The target is a Zn-ribbon domain-containing OB-fold protein from Halobacteriales, or possibly one domain of it. The binder is a 121-residue nanobody (VHH).

Target sequence: MNDGHDEFLDALESGDGYYLECTDGHGSLPPRVVCPHCGDRDLTETALPDTGSIDSYTVVHVPTPAFADEAPYVTAVADFGPVRLTGRVLADEESVEIGDEVSASVGGADESRSVVFEPR

Starting binder: ELQLVESGGGLVQAGGSLTVSCAASGFTLGRIIMGWSRQAPGKERELVAGILFNRSIEYADTVKGRFTISRDNAKNTLYLQMNSLKPEDTAMYYCARIKYFFGRPSETDYWGQGTQVTVSG

Here is the predicted structure of the unmutated complex.
């Protein structure tokens, strides 16, 4: 459906990552049509900050042979100021710490694309 | 208060060149998507050029190759260099904020007062 997720990933991949900012400066992500903080319906596509910091993370293990090549990976929430993003960290678990600076990009292909974080 | 003030319009001969500019206040141009729209007499307003956060640029087919949009973040000013002007380019030119570009159909929601460009010949 036209909820804006593919367009969001396209923009992020091309270096034009964005978030939705209300008139009071609160941030949200597509497919929001109202600000989740104050209910403002006046949302504007605004440049996503270049970097964010890891707020929390978890290690995901894949137990089945069909997913063995994906190996254990780290998924994190990163704080970009106005918004938080969730994605896989492109780093080994022993090198990830809360507070680490990351940039957001797109990993995967076609319909399996998702947000990833590259350590700075 | 949010303001967009266009300037630099005027009368120019066909084949000539002209640059219009837009001074913005209350907006930080690098944080929002900006564009130039125009409205000719009896026509609907059309977006002719847009510039994205990372300075990627989109042009309408009718002006591609002849017009150049640019942004000076230090001066908070948007420019449109227009070359090889044609009588059909005669219009009021507006600096505009593009509210939605990526996640929804393109929508502009804020306009300056405009600057007139008239191409004779």
């Amino acid at each position: 459906m036209n909820d804006g997720h593919d367009e969001f990933l396209d923009a992020l991949e091309s270096g034009d990552g964005y978030y939705l900012e209300c008139t009071d400066g609160h941030g949200s992500l597509p497919p929001r049509v109202v600000c989740p903080h104050c209910g403002d319906r006046d949302l504007t596509e605004t440049a996503l900050p270049d970097t964010g910091s890891i707020d929390s993370y978890t290690v995901v293990h894949v137990p089945t042979p069909a997913f063995a090549d994906e190996a254990p990976y780290v998924t994190a929430v990163a704080d970009f100021g106005p918004v938080r993003l969730t994605g896989r960290v492109l780093a080994d678990e022993e090198s990830v710490e809360i507070g680490d600076e990351v940039s957001a990009s797109v990993g995967g292909a076609d319909e399996s694309r998702s947000v990833v974080f590259e350590p700075r | 208060e949010l303001q967009l003030v266009e300037s630099g319009g005027g009368l120019v001969q066909a084949g000539g060149s002209l640059t219009v500019s837009c001074a913005a206040s209350g907006f930080t141009l690098g944080r929002i998507i900006m564009g130039w729209s125009r409205q000719a007499p009896g026509k609907e307003r059309e977006l002719v050029a847009g510039i994205l956060f990372n300075r990627s640029i989109e042009y309408a087919d009718t002006v591609k190759g002849r017009f150049t949009i640019s942004r000076d973040n230090a001066k908070n000013t948007l420019y449109l260099q227009m070359n090889s002007l044609k009588p059909e380019d005669t219009a009021m030119y507006y600096c505009a904020r593009i509210k939605y570009f990526f996640g929804r159909p393109s929508e502009t929601d804020y306009w300056g007062q405009g600057t007139q460009v008239t191409v004779s010949g």

The site centres on the target's strand from Thr44 to Ala47, along with strand residues Tyr18, Tyr19 and Glu21, helical Ala11 and Ser14, and the loops around Asp16 and Asp42. It is a distinctly acidic surface. Numbering runs sequentially along each chain and follows no antibody scheme.

All structures and outcomes here come from comparing computer predictions, not from measurement. Each variant is made from, and judged against, the baseline, meaning the best design so far.

## Variant 1: Position 102

Does swapping the binder's Phe102 to Tyr leave binding unchanged?

Prediction: No, binding goes down sharply. In CDR3, Phe102 rests against the target's Ala11, Asp16, Tyr18 and Glu45. Tyrosine adds only a hydroxyl, yet this variant cannot be placed reliably on the target. A polar group may be costly to bury in these surroundings. The baseline stays.

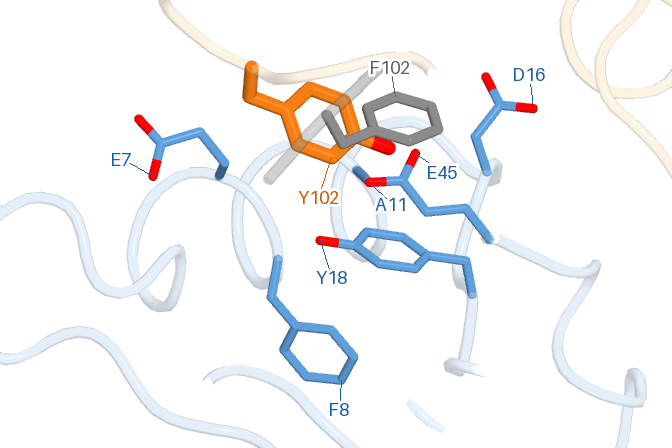
Phe102 to Tyr, overlaid on the baseline pose near target Ala11, Asp16, Tyr18 and Glu45, with the old side chain gray, the new one orange and target residues blue. Dashes in these pictures mark polar contacts in a single prediction; the description keeps to bonds found in a majority of the models.

## Variant 2: Position 53

Does Phe53 to Arg weaken or strengthen binding to the target?

Prediction: It weakens it greatly. This CDR2 ring lies against the target's Asp16, Tyr18, Thr46 and Ala47, and with arginine no dependable pose emerges. Positive charge might seem suited to an acidic site, but it apparently cannot replace the ring's packing.

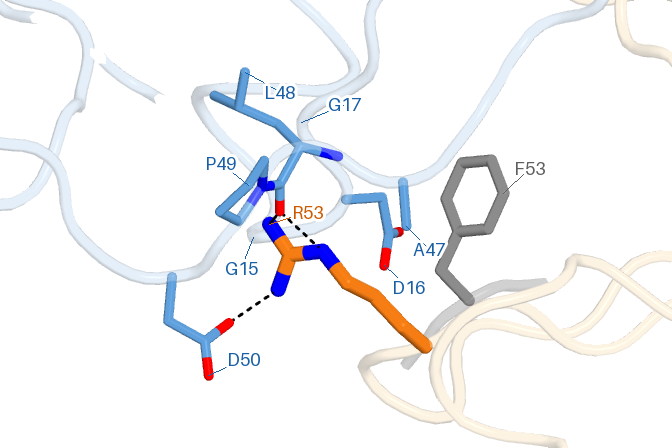
Phe53 to Arg, near target Gly15, Asp16, Gly17 and Ala47.

## Variant 3: Position 31

If I introduce Arg31 to Tyr, does binding go down?

Prediction: Yes, it drops steeply. From CDR1, Arg31 forms a salt bridge with the target's Glu21, hydrogen-bonds to Tyr19, touches Thr46 and pairs backbones with Ala47. Tyrosine leaves the binder's placement uncertain, plausibly because it cannot supply the charge.

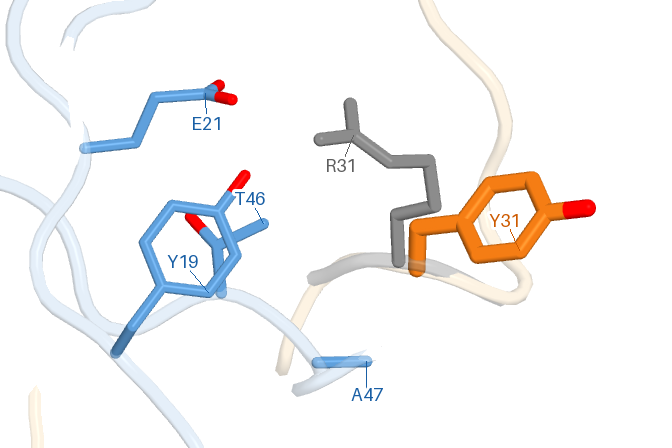
Arg31 to Tyr, overlaid on the baseline pose near target Tyr19, Glu21, Thr46 and Ala47.

## Variant 4: Position 102

Does the Phe102 to Asn variant bind less or more avidly than the baseline?

Prediction: Far less avidly. No convincing complex forms. Small, polar asparagine probably cannot cover the patch around the target's Ala11 and Tyr18 as a ring does.

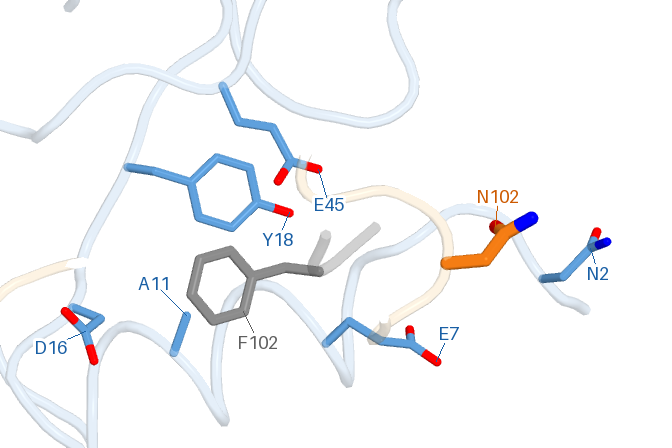
Phe102 to Asn, overlaid on the baseline pose near target Ala11, Asp16, Tyr18 and Glu45.

## Variant 5: Positions 52 and 102

Do Leu52 to Lys and Phe102 to Tyr together affect binding?

Prediction: They seem to, and binding improves. Tyr102 keeps the old ring's contacts and adds a hydrogen bond to the target's Asp16, which Lys52 in CDR2 touches just as leucine did. Elsewhere, the binder's Phe53 gains contact with Glu45, while its Asn54 and Lys99 lose some packing.

Tyr102 alone fares badly, so its effect depends on position 52. Perhaps a positive charge beside Asp16 helps accommodate the hydroxyl, though Lys52 is not tested alone. Both swaps enter the baseline.

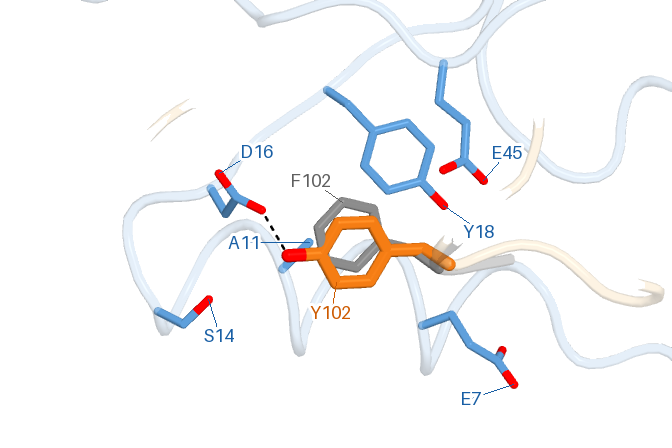
Phe102 to Tyr, near target Ala11, Ser14, Asp16, Tyr18 and Glu45.

## Variant 6: Positions 53 and 54

Do Phe53 to Met and Asn54 to His weaken the interaction?

Prediction: Yes, severely. In the baseline, Phe53 spans the target's Asp16, Tyr18 and Glu45 to Ala47, while Asn54 sits against Asp16. The variant has no trustworthy pose, and the two swaps' effects cannot be separated.

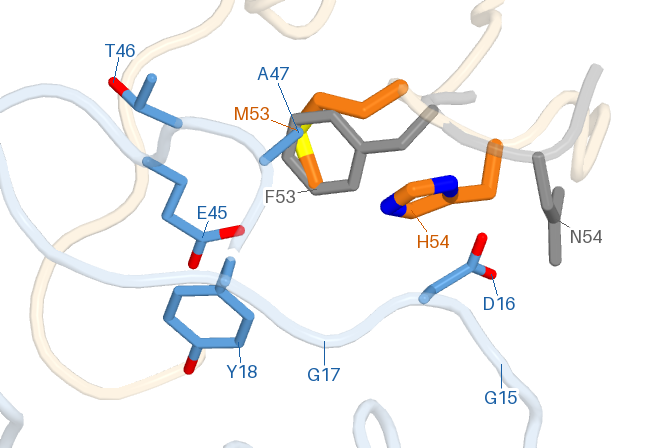
Phe53 to Met and Asn54 to His, near target Asp16, Tyr18 and Glu45 to Ala47.

## Variant 7: Position 53

Does Phe53 to Ser leave binding unchanged?

Prediction: No, binding falls a long way. Serine is too short to reproduce the ring's reach from the target's Asp16 loop to its strand, and the binder's position becomes unclear. Together with the arginine result, this suggests a need for a broad, nonpolar surface.

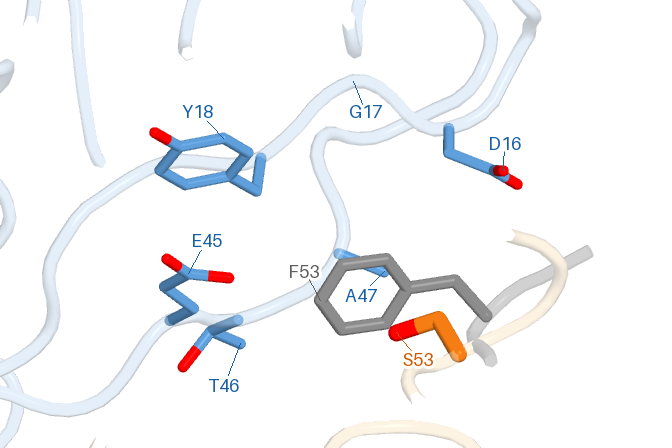
Phe53 to Ser, near target Asp16, Tyr18, Thr46 and Ala47.

## Variant 8: Position 33

Does Ile33 to Leu weaken or strengthen binding?

Prediction: It weakens it. Ile33 in CDR1 has no consistent target contact. Leucine just grazes the target's Glu45, while the binder's Phe53 loses its contact with that residue. The different branching may disturb how neighbouring loops sit, and Ile33 stays.

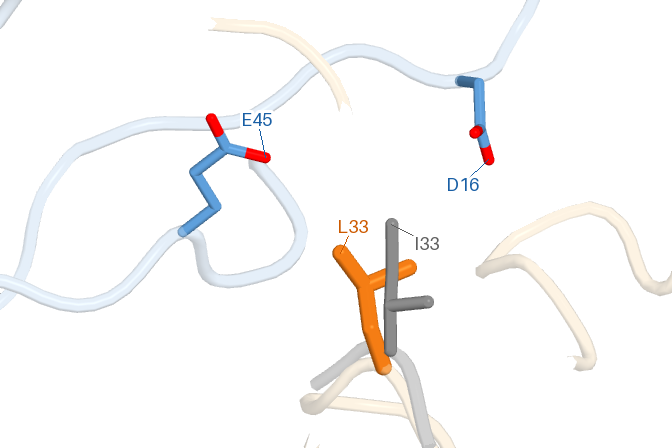
Ile33 to Leu, near target Asp16 and Glu45.

## Variant 9: Position 99

So if I introduce Lys99 to His, does binding go down?

Prediction: Yes, it drops heavily. Lys99 in CDR3 makes a salt bridge with the target's Asp42, leans on Thr44 and pairs backbones with Glu45. Histidine gives no reliable arrangement. Being shorter and mostly uncharged, it is unlikely to sustain that bridge.

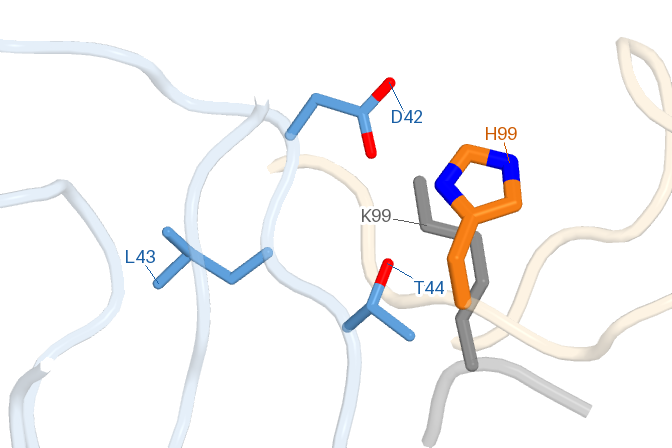
Lys99 to His, near target Asp42, Leu43 and Thr44.

## Variant 10: Position 32

Would you expect the Ile32 to Tyr variant to bind less or more avidly than the baseline?

Prediction: More avidly. Ile32 in CDR1 only brushes the target's strand from Thr44 to Thr46. Tyrosine settles against both threonines and hydrogen-bonds to Glu21, and the binder's Asn54 regains contact with Gly15. The longer, polar-tipped side chain seems to fill underused space. Tyr32 joins the baseline.

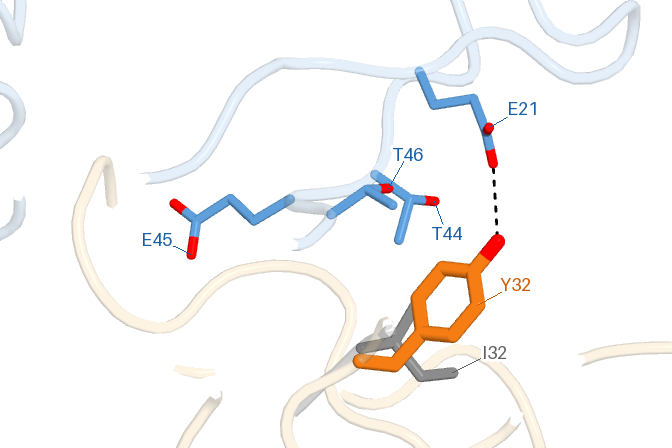
Ile32 to Tyr, near target Glu21, Thr44, Glu45 and Thr46.

## Variant 11: Position 54

Can you tell whether Asn54 to Gly affects binding?

Prediction: It seems to, and binding weakens. Glycine retains the backbone hydrogen bond to the target's Asp16, but gives up the bond to Ser14's backbone and the packing against Gly15 and Asp16. The binder's Tyr102 also loses hold of Asp16. A new hydrogen bond from the binder's Ser56 to Asp16 apparently does not compensate.

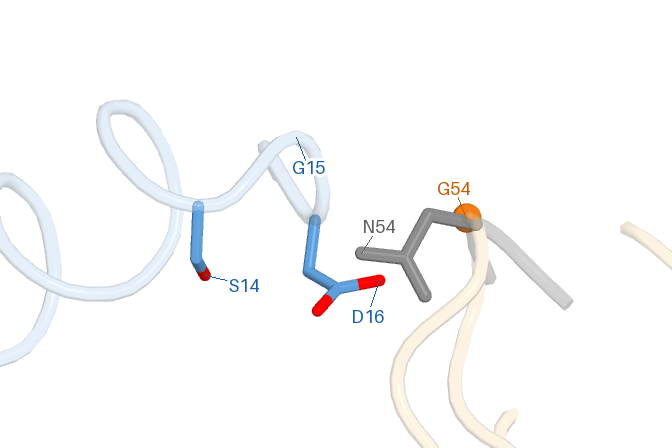
Asn54 to Gly, near target Ser14, Gly15 and Asp16.

## Variant 12: Positions 103 and 109

Do Gly103 to Arg and Asp109 to Glu weaken the interaction?

Prediction: Yes, they weaken it. Both lie in CDR3. Arg103 keeps glycine's backbone hydrogen bond to the target's Glu45 without gaining a salt bridge. Glu109 preserves the bond to Thr44 but brings its negative charge near the target's Asp42. Repulsion or lost glycine flexibility could be responsible, as neither swap is tested alone.

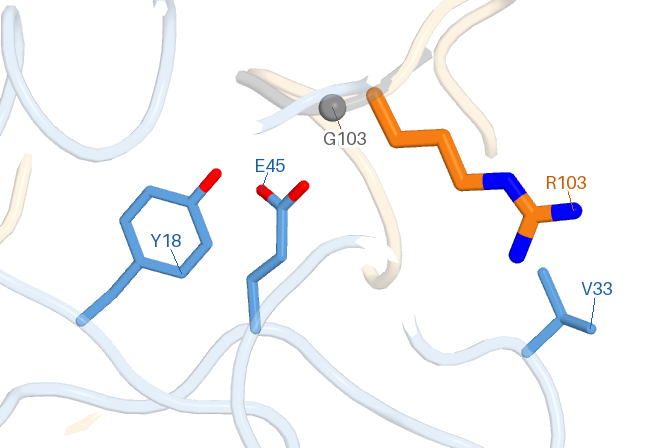
Gly103 to Arg, near target Tyr18, Val33 and Glu45.

## Variant 13: Position 57

Does Ile57 to Thr leave binding unchanged?

Prediction: No, binding goes up. Neither side chain at this CDR2 position makes lasting contact with the target, and the binder's Lys52 stops touching Asp16. The contacts do not explain the gain. Thr57 is carried forward.

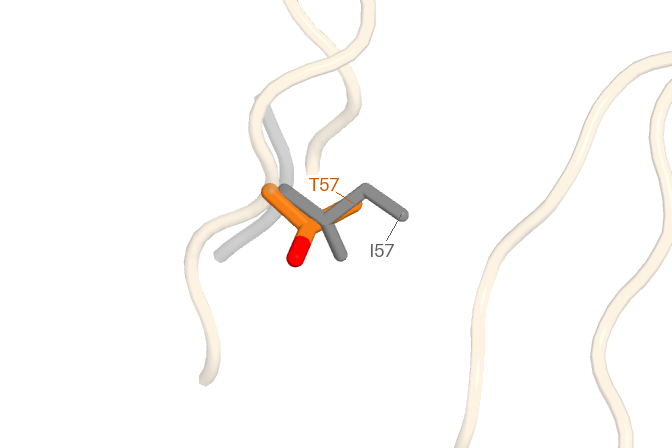
Ile57 to Thr, with no target residue close enough to draw.

## Variant 14: Position 58

Does Glu58 to Asn weaken or strengthen binding?

Prediction: Neither, it stays about level. This CDR2 position has no stable target contact before or after, although the binder's Lys52 touches Asp16 again. Removing a negative charge away from the interface seems to matter little, and the baseline keeps Glu58.

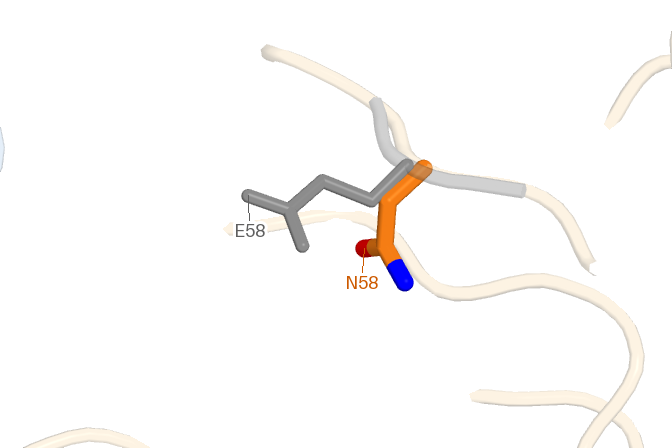
Glu58 to Asn, with no target residue near enough to show.

## Variant 15: Position 54

If I introduce Asn54 to Met, does binding go down?

Prediction: Yes, by a large margin. Methionine still lies against the target's Gly15 and Asp16 and keeps the backbone bond to Asp16, but the hydrogen bond to Ser14's backbone disappears. Glycine loses that bond too, suggesting that asparagine's amide offers something packing cannot replace.

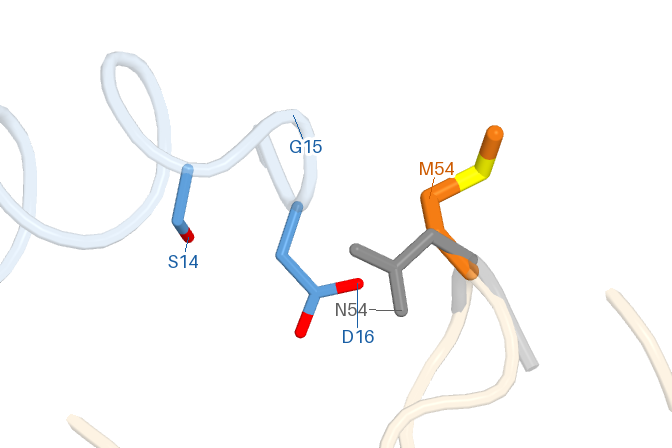
Asn54 to Met, near target Ser14, Gly15 and Asp16.

## Variant 16: Position 100

Does the Tyr100 to Phe variant bind less or more avidly than the baseline?

Prediction: About equally avidly. Without its hydroxyl, this CDR3 ring loses a hydrogen bond to the backbone of the target's Leu43. It still rests on Leu43 and now reaches Glu45, while the binder's Lys99 also meets Leu43. The added packing may offset the lost bond. Tyr100 stays.

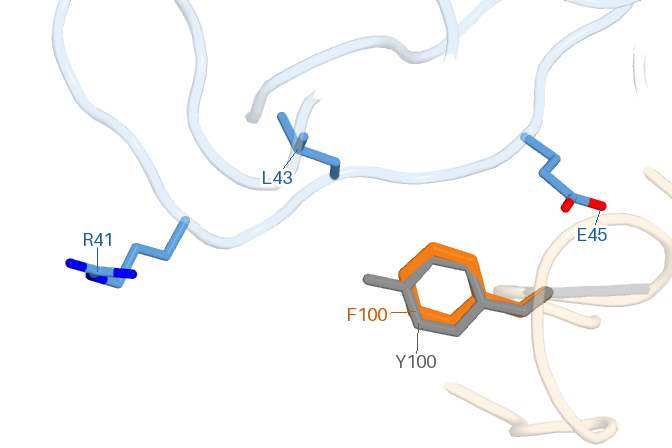
Tyr100 to Phe, near target Arg41, Leu43 and Glu45.

## What the target wants

The best design carries Ile32 to Tyr, Leu52 to Lys, Ile57 to Thr and Phe102 to Tyr. It is predicted to bind far better than the start, with moderate confidence in the modelled interface.

Final binder: ELQLVESGGGLVQAGGSLTVSCAASGFTLGRYIMGWSRQAPGKERELVAGIKFNRSTEYADTVKGRFTISRDNAKNTLYLQMNSLKPEDTAMYYCARIKYFYGRPSETDYWGQGTQVTVSG

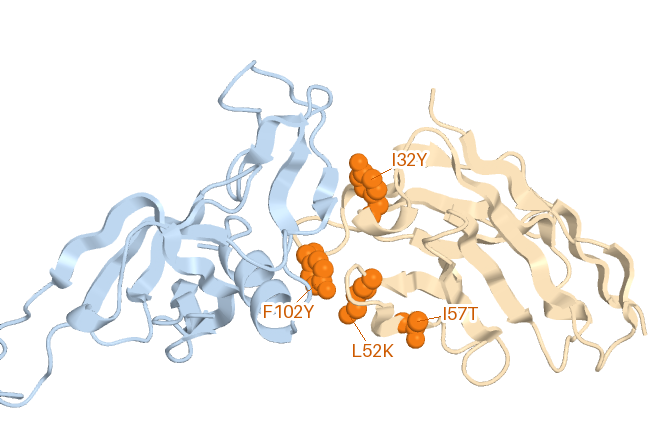
The whole final complex, with the target pale blue, the binder pale orange and side chains that differ from the start as orange spheres.

The predictions favor long, positive side chains at binder positions 31 and 99, where arginine and lysine pair with the target's Glu21 and Asp42 while their backbones bond to its strand. They favor aromatic rings too: Phe53 for broad packing, Tyr32 to reach Glu21, and Tyr102 to bond with Asp16, provided Lys52 accompanies it. Position 54 does best with asparagine's hydrogen bond to the target's Ser14, and position 100 accepts tyrosine or phenylalanine. Outside direct contact, Ile33 and Thr57 are preferred for less certain reasons.

The predictions argue against giving up either salt bridge, replacing the rings at 53 or 102, or removing the amide at 54. They also disfavor Arg103 paired with Glu109. Even on this acidic surface, added positive charge appears useful only where it also fits.